Mutations at the modelled interface between a nanobody and a Gordonia GRAM domain-containing protein

The starting design was a 118-residue nanobody, modelled with all three CDR loops against strands and loops of a GRAM domain-containing protein from Gordonia. Every binding outcome here, like every structure, came from computation rather than measurement.

Target sequence: MSDDSPLATWQAARSMGKMAVPGELQLTRTHVIFEPKSKRAAGARFSVRLSFVAAVGTAPGTGKFFSGGKRERLCVTLGDGSEWLFVMGGLDDVTQRIRERLGGQR

Starting nanobody: EVQLVESGGGLVQPGGSLTLSCAASGFTFRYANMAWYRQAPGKKRELVAGIDFLGFRDYMDSVKGRFTISRDNAKNSVYLQMNSLRAEDTAVYYCAAADASDPDTIYWGQGTLVTVSS

A model of the two together, with the target as the first chain:
């Protein structure tokens, strides 16, 4: 087990279609991690190495309040082209912090 | 059983203020997205204000700056502070809730009437 303590954490929800699974987005020295709050939602957990993150930016909201909301979502694009979406505050802060780490991992 | 009980409606003069309250039970409030909708006679029910479980607020354009939605997770309650009321705000106001992980199941209260008239 590596000691990969978070450098930053944010309250977030992973956006999966209409659903928003509550949890915590974490940035470590080597990974971006999403930990769902509920064990029943363990399938929404992920951990990806920063070296596999191709880009971080935003994606538009869903347009309906109860279906993920109208606010922009964090979009983490992986090297295989897949996109992971998160509803959260502080989009400028999270984007900047991840991009800073991407420069160090390339 | 899910229950949403609105209160605070009434008759008020233009320019006046009201506070609507919604007491919720029967679901995990801290993970729910909460909203106020309204419906005037002959019109479709419309979103007035929403507050998601992360605390982000959304408002329809005509109420921005006049209405404020808030929530108290310790009291399982959501509120709508309505200031600078206008005749066009007259409607039945409904509290609505959905768990963020199950957004297709929306629960509704019975509504509380707000009348803005001189």
């Amino acid at each position: 087990m590596s000691d990969d303590s978070p450098l930053a954490t944010w309250q977030a929800a992973r956006s999966m279609g209409k659903m928003a699974v509550p949890g915590e987005l974490q940035l470590t020295r080597t990974h971006v991690i999403f930990e769902p709050k509920s064990k029943r939602a363990a399938g929404a957990r992920f951990s990806v190495r920063l070296s596999f993150v191709a880009a971080v930016g935003t994606a538009p909201g869903t347009g309906k309040f109860f279906s993920g909301g109208k606010r922009e979502r964090l979009c983490v694009t992986l090297g295989d082209g897949s996109e992971w979406l998160f509803v959260m505050g502080g989009l400028d802060d999270v984007t900047q912090r991840i991009r800073e780490r991407l420069g160090g991992q390339r | 059983e899910v229950q949403l009980v609105e209160s605070g409606g009434g008759l008020v003069q233009p320019g006046g203020s009201l506070t609507l309250s919604c007491a919720a039970s029967g679901f995990t409030f801290r993970y729910a997205n909460m909203a106020w909708y309204r419906q005037a006679p002959g019109k479709k029910r419309e979103l007035v204000a929403g507050i998601d479980f992360l605390g982000f607020r959304d408002y329809m354009d005509s109420v921005k700056g006049r209405f404020t939605i808030s929530r108290d997770n310790a009291k399982n309650s959501v509120y709508l502070q309505m200031n600078s009321l206008r005749a066009e705000d007259t409607a039945v106001y409904y509290c609505a809730a959905a768990d963020a992980s199950d957004p297709d199941t929306i629960y509704w209260g019975q509504g509380t009437l707000v009348t803005v008239s001189s």

Numbering is sequential along each chain and follows no antibody scheme. Binder residues Asn33, Ala35, Tyr37, Ala96, Ala98 and Ile106 gathered around target Phe66, which lay in a loop beside Phe65. In CDR2, Phe53 and Leu54 rested on the target's strands, while CDR3 ran along target Lys18 to Ala20. Each round mutated the best design so far, called the reference, and only mutation pairs that improved on it were carried forward.

In the first round, Phe53Trp/Leu54Val was predicted to weaken binding. These CDR2 residues had covered a patch including target Gln11, Ala13 and Pro22. The mutant could not be placed reliably, so its contacts offered no explanation.

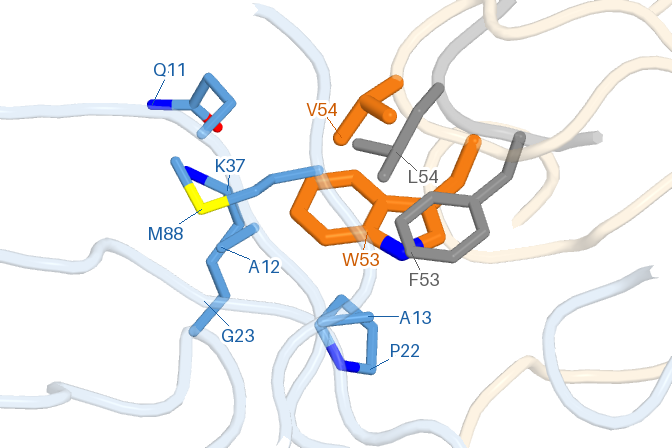
Phe53Trp/Leu54Val near target Gln11, Ala13 and Pro22, with old side chains in gray, new ones in orange and target residues in blue. Throughout, dashed lines are the polar contacts of just the one model drawn; the text counts only contacts that most of the models share.

The Asn33Gln/Ala98Gly mutant looked like an improvement in the model and became the reference. In CDR1, the longer Gln33 still lay against target Phe65 and Phe66 and added hydrogen bonds to the backbone of Ala20 and Phe66. In CDR3, Gly98 only grazed Phe66. The nanobody shifted, bringing its Leu47 onto target Phe65 and its Pro103 into a backbone hydrogen bond with target Lys18. Extra reach and a removed methyl group may together have allowed a better fit.

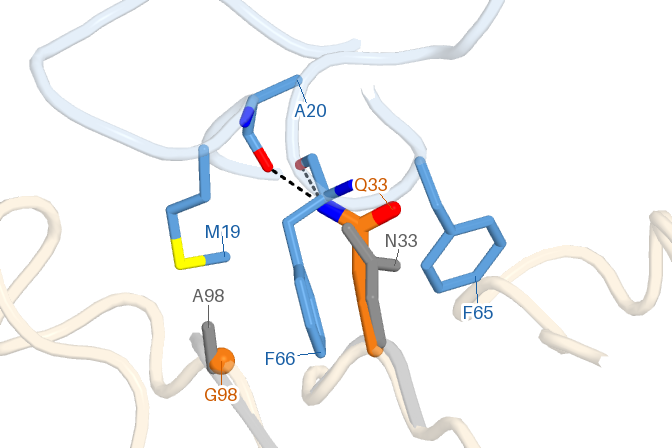
Asn33Gln/Ala98Gly beside target Ala20, Phe65 and Phe66, with the old binder overlaid on the new pose.

Predicted binding after Gln33Leu/Ala97Val was far worse than that of the reference, and no dependable pose emerged. Leucine cannot make glutamine's side-chain hydrogen bonds, a plausible cost, although enlarging binder Ala97 at the fringe of target Phe66 may also have mattered.

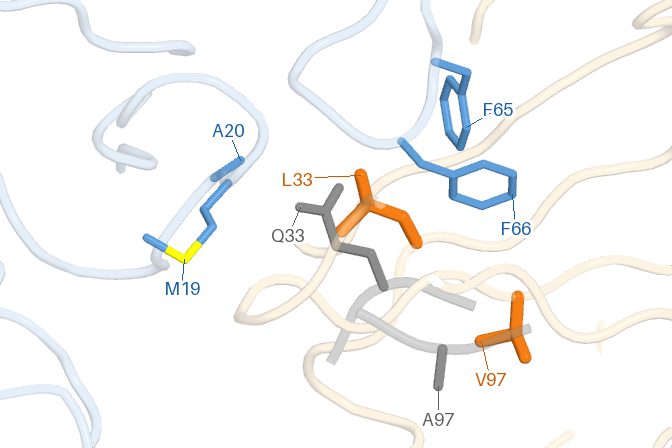
Gln33Leu/Ala97Val near target Ala20, Phe65 and Phe66.

Leu54Phe/Ser101Asp was predicted to strengthen binding and was carried forward. Where Leu54 had only brushed target Gln11, the phenyl ring lay against Gln11 and Ala12. In CDR3, Asp101 kept serine's contact with target Arg40, adding a salt bridge to it and a hydrogen bond to Ser38. A carboxylate suits this basic loop, but either mutation could have supplied the gain.

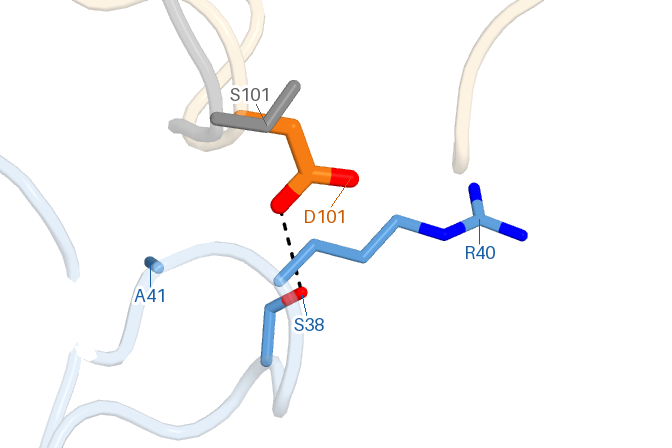
Ser101Asp beside target Ser38 and Arg40.

The Gln33Tyr/Asp104Gln mutant looked like a step backward in the model. Tyr33 kept the hydrogen bond to target Ala20 but lost the one to Phe66, which may explain the decline. Binder residue 104 remained marginal near target Lys18.

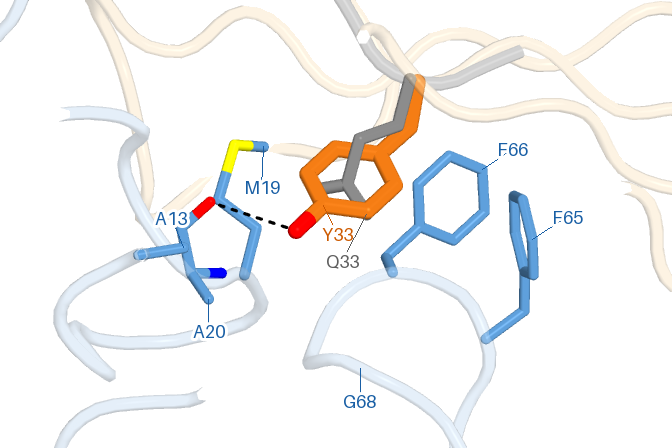
Gln33Tyr among target Ala20, Phe65 and Phe66.

Computed binding after Gly50Thr/Ala96Tyr fell far below that of the reference. Binder Gly50 had skimmed target Phe65, and Ala96 had sat against target Phe66. Larger side chains may have crowded these rings, though there was no reliable pose to confirm it.

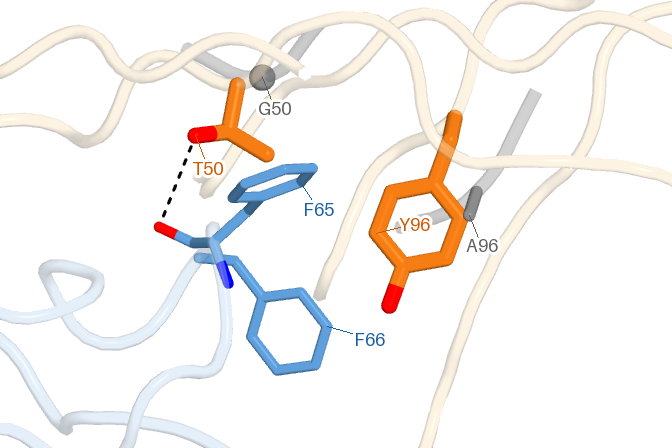
Gly50Thr/Ala96Tyr near target Phe65 and Phe66.

Phe53Ile/Asp101Arg was predicted to weaken binding sharply. Ile53 held target Pro22 and reached Lys37, but gave up the ring's contacts with Ala13 and Ala20. Arg101 lost the hydrogen bond to target Ser38 and set a positive charge beside Arg40, probably turning attraction into repulsion.

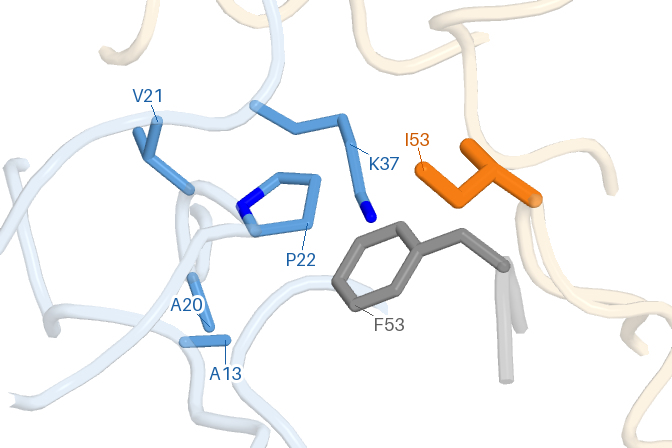
Phe53Ile beside target Ala13, Ala20, Pro22 and Lys37.

The Gly98Tyr/Asp102Phe mutant was modelled as a large step backward. Tyr98 pressed against target Met19 and Phe66, while binder Ala35 lost contact with that phenylalanine and Gln33 lost its bond to target Ala20. Binder residue 102 stayed peripheral, suggesting that bulk at 98 disturbed the surrounding fit.

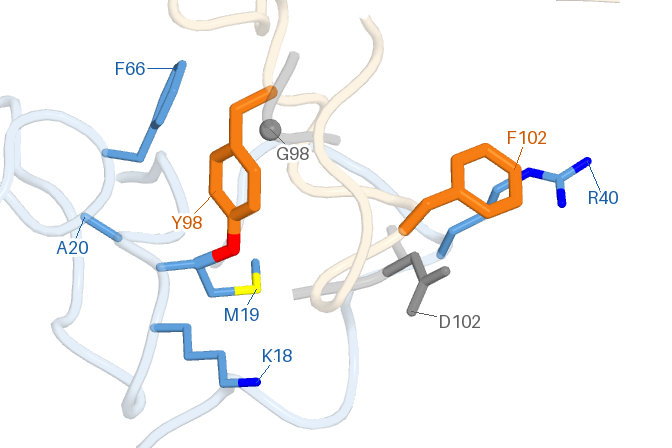
Gly98Tyr/Asp102Phe with target Met19, Arg40 and Phe66.

Predicted binding after Gly50Met/Ile106Val was far worse than the reference's, and the complex could not be modelled with confidence. Methionine may have crowded target Phe65, while valine may have thinned the contact Ile106 had made with target Lys18 and Phe66.

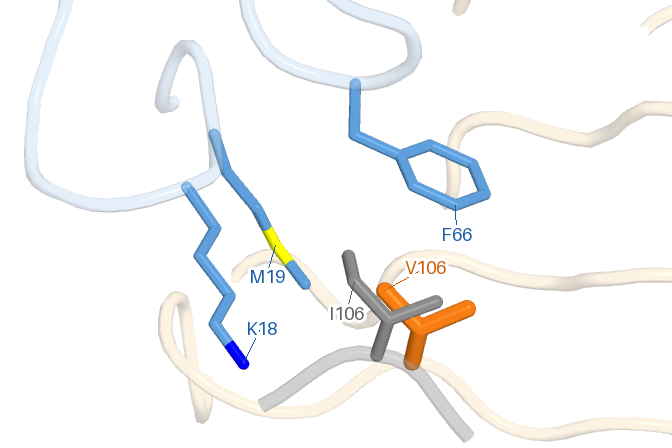
Ile106Val near target Lys18, Met19 and Phe66.

In the computational screen, Asp101Trp/Asp102Met was predicted to weaken binding. Trp101 lay against target Ser38 and Arg40 without the hydrogen bond or salt bridge, and binder residue 102 still hardly reached target Met19. Packing apparently did not make up for the lost polar pairing.

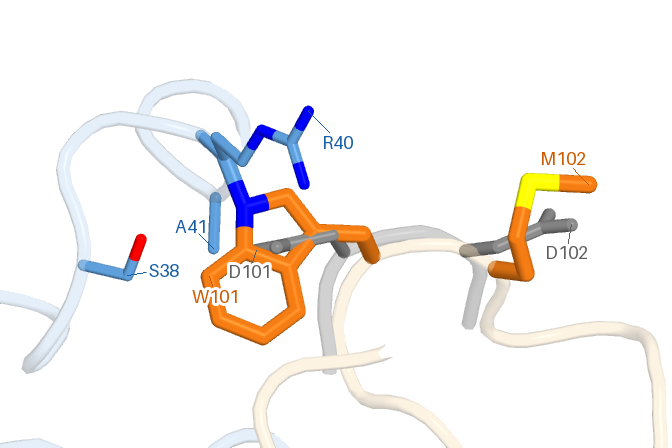
Asp101Trp/Asp102Met beside target Ser38, Arg40 and Ala41.

The Ala97Ile/Gly98Val mutant looked like a major setback in the model. Binder residue 97 stayed marginal, but Val98 met target Met19 and Phe66. The nanobody moved, losing the salt bridge to target Arg40 and the hydrogen bond to Ala20, as if wedged out of place.

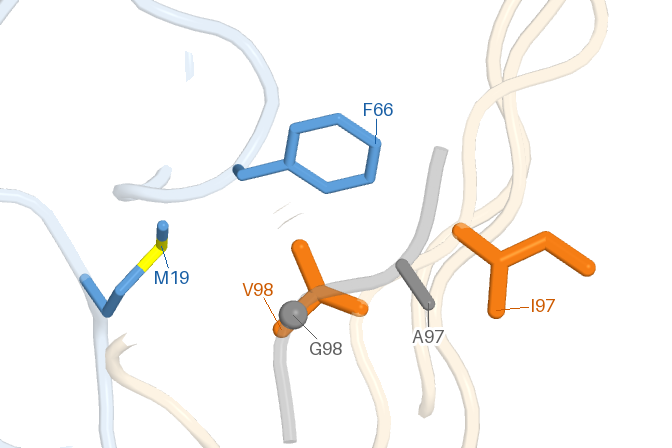
Ala97Ile/Gly98Val next to target Met19 and Phe66.

Modelled binding after Phe53Ser/Gly98Val was much poorer than that of the reference. The small, polar Ser53 surrendered nearly all contact with target Ala13, Ala20 and Pro22, and Val98 again bore against target Met19 and Phe66. Lost nonpolar cover and crowding could both have contributed.

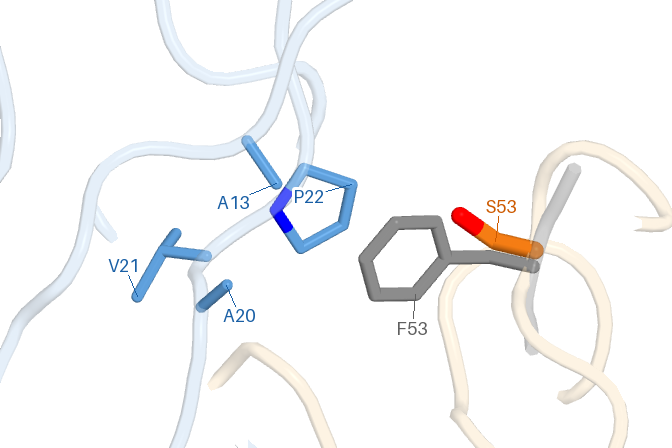
Phe53Ser near target Ala13, Ala20 and Pro22.

Phe54Glu/Gly98Leu was predicted to weaken binding greatly. Glu54 retained target Gln11 but lost Ala12. Leu98 lodged against target Met19 and Phe66, and CDR3 lost both its salt bridge to Arg40 and its backbone bond to Lys18, again consistent with too little room at binder position 98.

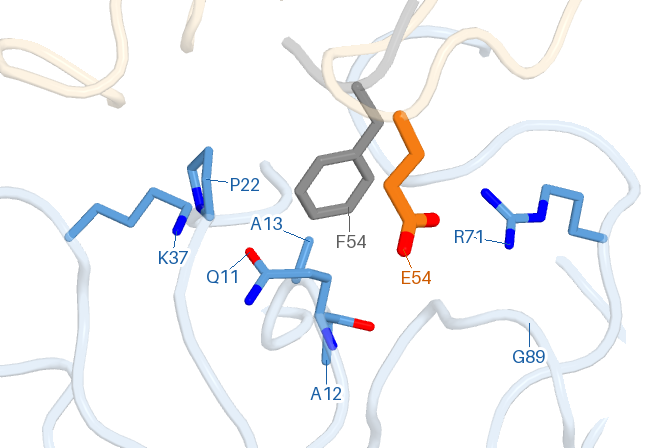
Phe54Glu beside target Gln11, Ala12 and Ala13.

The Phe29Asp/Asp99Met mutant was a predicted improvement and became the reference. Direct contacts did not explain this: before and after, binder residue 29 had no stable partner and residue 99 only grazed target Met19. The effect may have been indirect, as binder Phe53 gained target Gly68 and Arg71, and Asp52 gained target Phe65. Some contacts disappeared, including Gln33's hydrogen bond to target Ala20, which thus seemed dispensable.

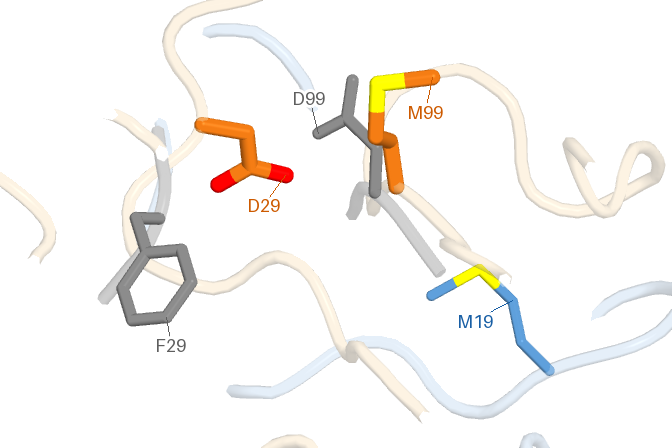
Phe29Asp/Asp99Met with target Met19.

Computed binding after Gln33Tyr/Phe54Leu was worse than that of the new reference. Tyr33 reached target Pro22 but bonded to the backbone of Ala20 instead of Phe66. Leu54 held only target Gln11, where the ring had spanned Gln11 to Ala13. Binder Phe53 also slipped off target Ala20 and Gly68, suggesting a wider disturbance.

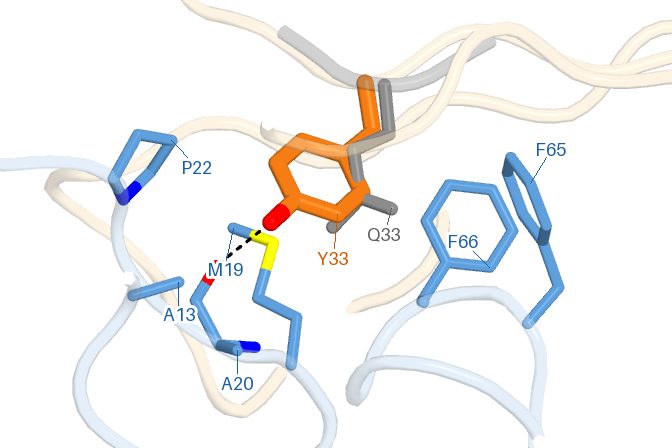
Gln33Tyr among target Ala20, Pro22, Phe65 and Phe66.

Ile51Met/Phe54Asn was predicted to leave binding about unchanged and was not kept. Binder residue 51 remained at the edge of target Phe65, while Asn54 made no lasting contact. The contacts did not explain this tolerance, which suggested that a ring at 54 was not essential, unless Met51 compensated.

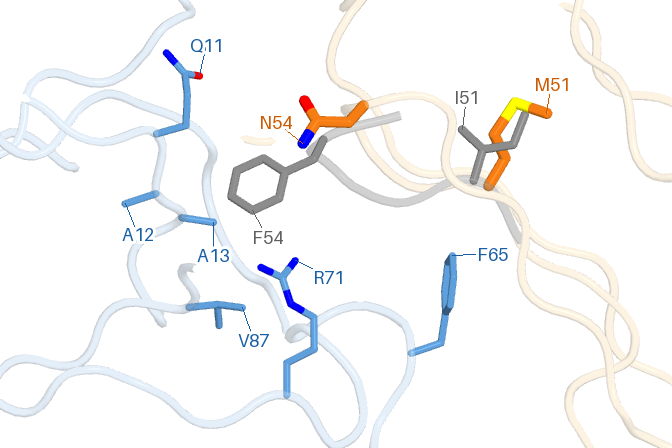
Ile51Met/Phe54Asn near target Gln11, Ala12, Ala13 and Phe65.

The Phe54Leu/Gly98Ala mutant looked like a large step backward in the model. Leu54 traded target Ala12 and Ala13 for Met88, and the restored methyl of Ala98 met target Phe66. Binder Tyr31 lost target Ser38, and Phe53 again left target Ala20 and Gly68. Given the tolerance of Asn54, even alanine may have been too large at 98.

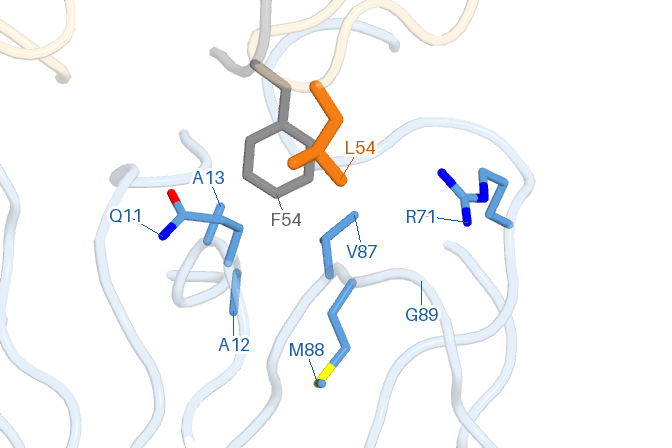
Phe54Leu beside target Gln11, Ala12, Ala13 and Met88.

Predicted binding after Gln33Tyr/Pro103Ser was far below the reference's. Tyr33 this time bonded to the backbone of both target Ala20 and Phe66. Ser103, however, lost proline's contacts with target Met16 and Met19 and the backbone bond to Lys18. Proline's rigid ring may have held CDR3 against this stretch.

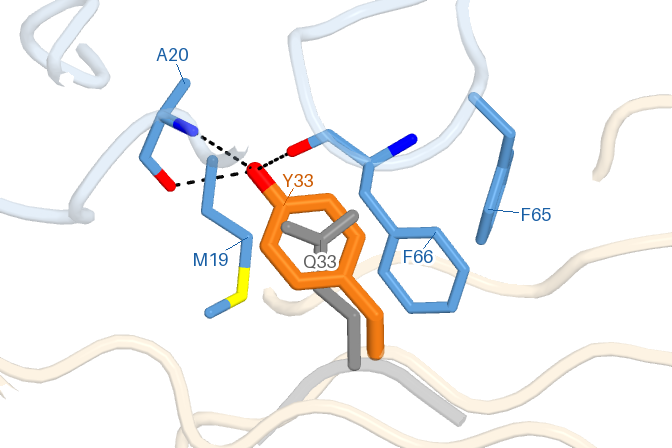
Gln33Tyr near target Met19, Ala20, Phe65 and Phe66.

Ala96Trp/Pro103Leu was predicted to weaken binding severely and yielded no trustworthy pose. Tryptophan probably took space needed by target Phe66, and losing proline may have loosened CDR3 beside target Met16 and Met19.

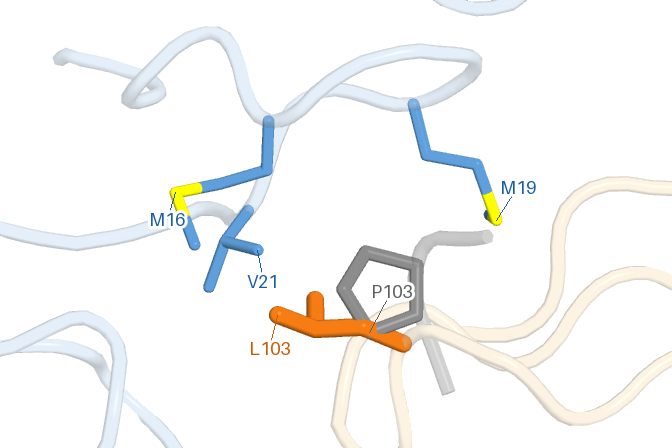
Pro103Leu near target Met16, Met19 and Val21.

The best design carried Phe29Asp/Asn33Gln/Leu54Phe/Ala98Gly/Asp99Met/Ser101Asp. Its predicted binding was far better than that of the starting design, with moderate confidence in the modelled interface.

Final nanobody: EVQLVESGGGLVQPGGSLTLSCAASGFTDRYAQMAWYRQAPGKKRELVAGIDFFGFRDYMDSVKGRFTISRDNAKNSVYLQMNSLRAEDTAVYYCAAGMADDPDTIYWGQGTLVTVSS

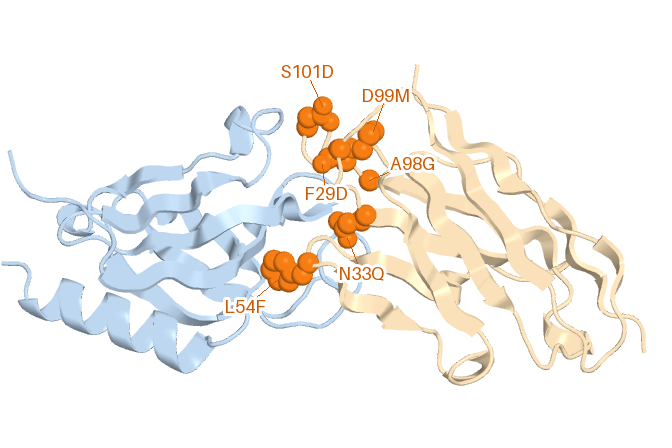
The final complex, with the target pale blue, the binder pale orange and side chains that differ from the start as orange spheres.

Because mutations always came in pairs, preferences at single positions remained inferences. Above all, the predictions favored leaving room for target Phe65 and Phe66: small binder residues at 50 and 96 and glycine at 98, within a lining of Ala35, Tyr37, Leu47 and Ile106, with Gln33 hydrogen bonding to the target backbone. Around this core they favored an aromatic Phe53 over target Ala13, Ala20 and Pro22, an acidic Asp101 facing target Arg40, and a rigid Pro103 against target Met16 and Met19. Binder Phe54 appeared replaceable, and the benefit of Asp29 with Met99 had no direct explanation. The predictions disfavored bulk at binder positions 50, 96, 97 and 98, leucine or tyrosine at 33, and replacement of Phe53, Asp101 or Pro103, even when the new side chain added contacts of its own.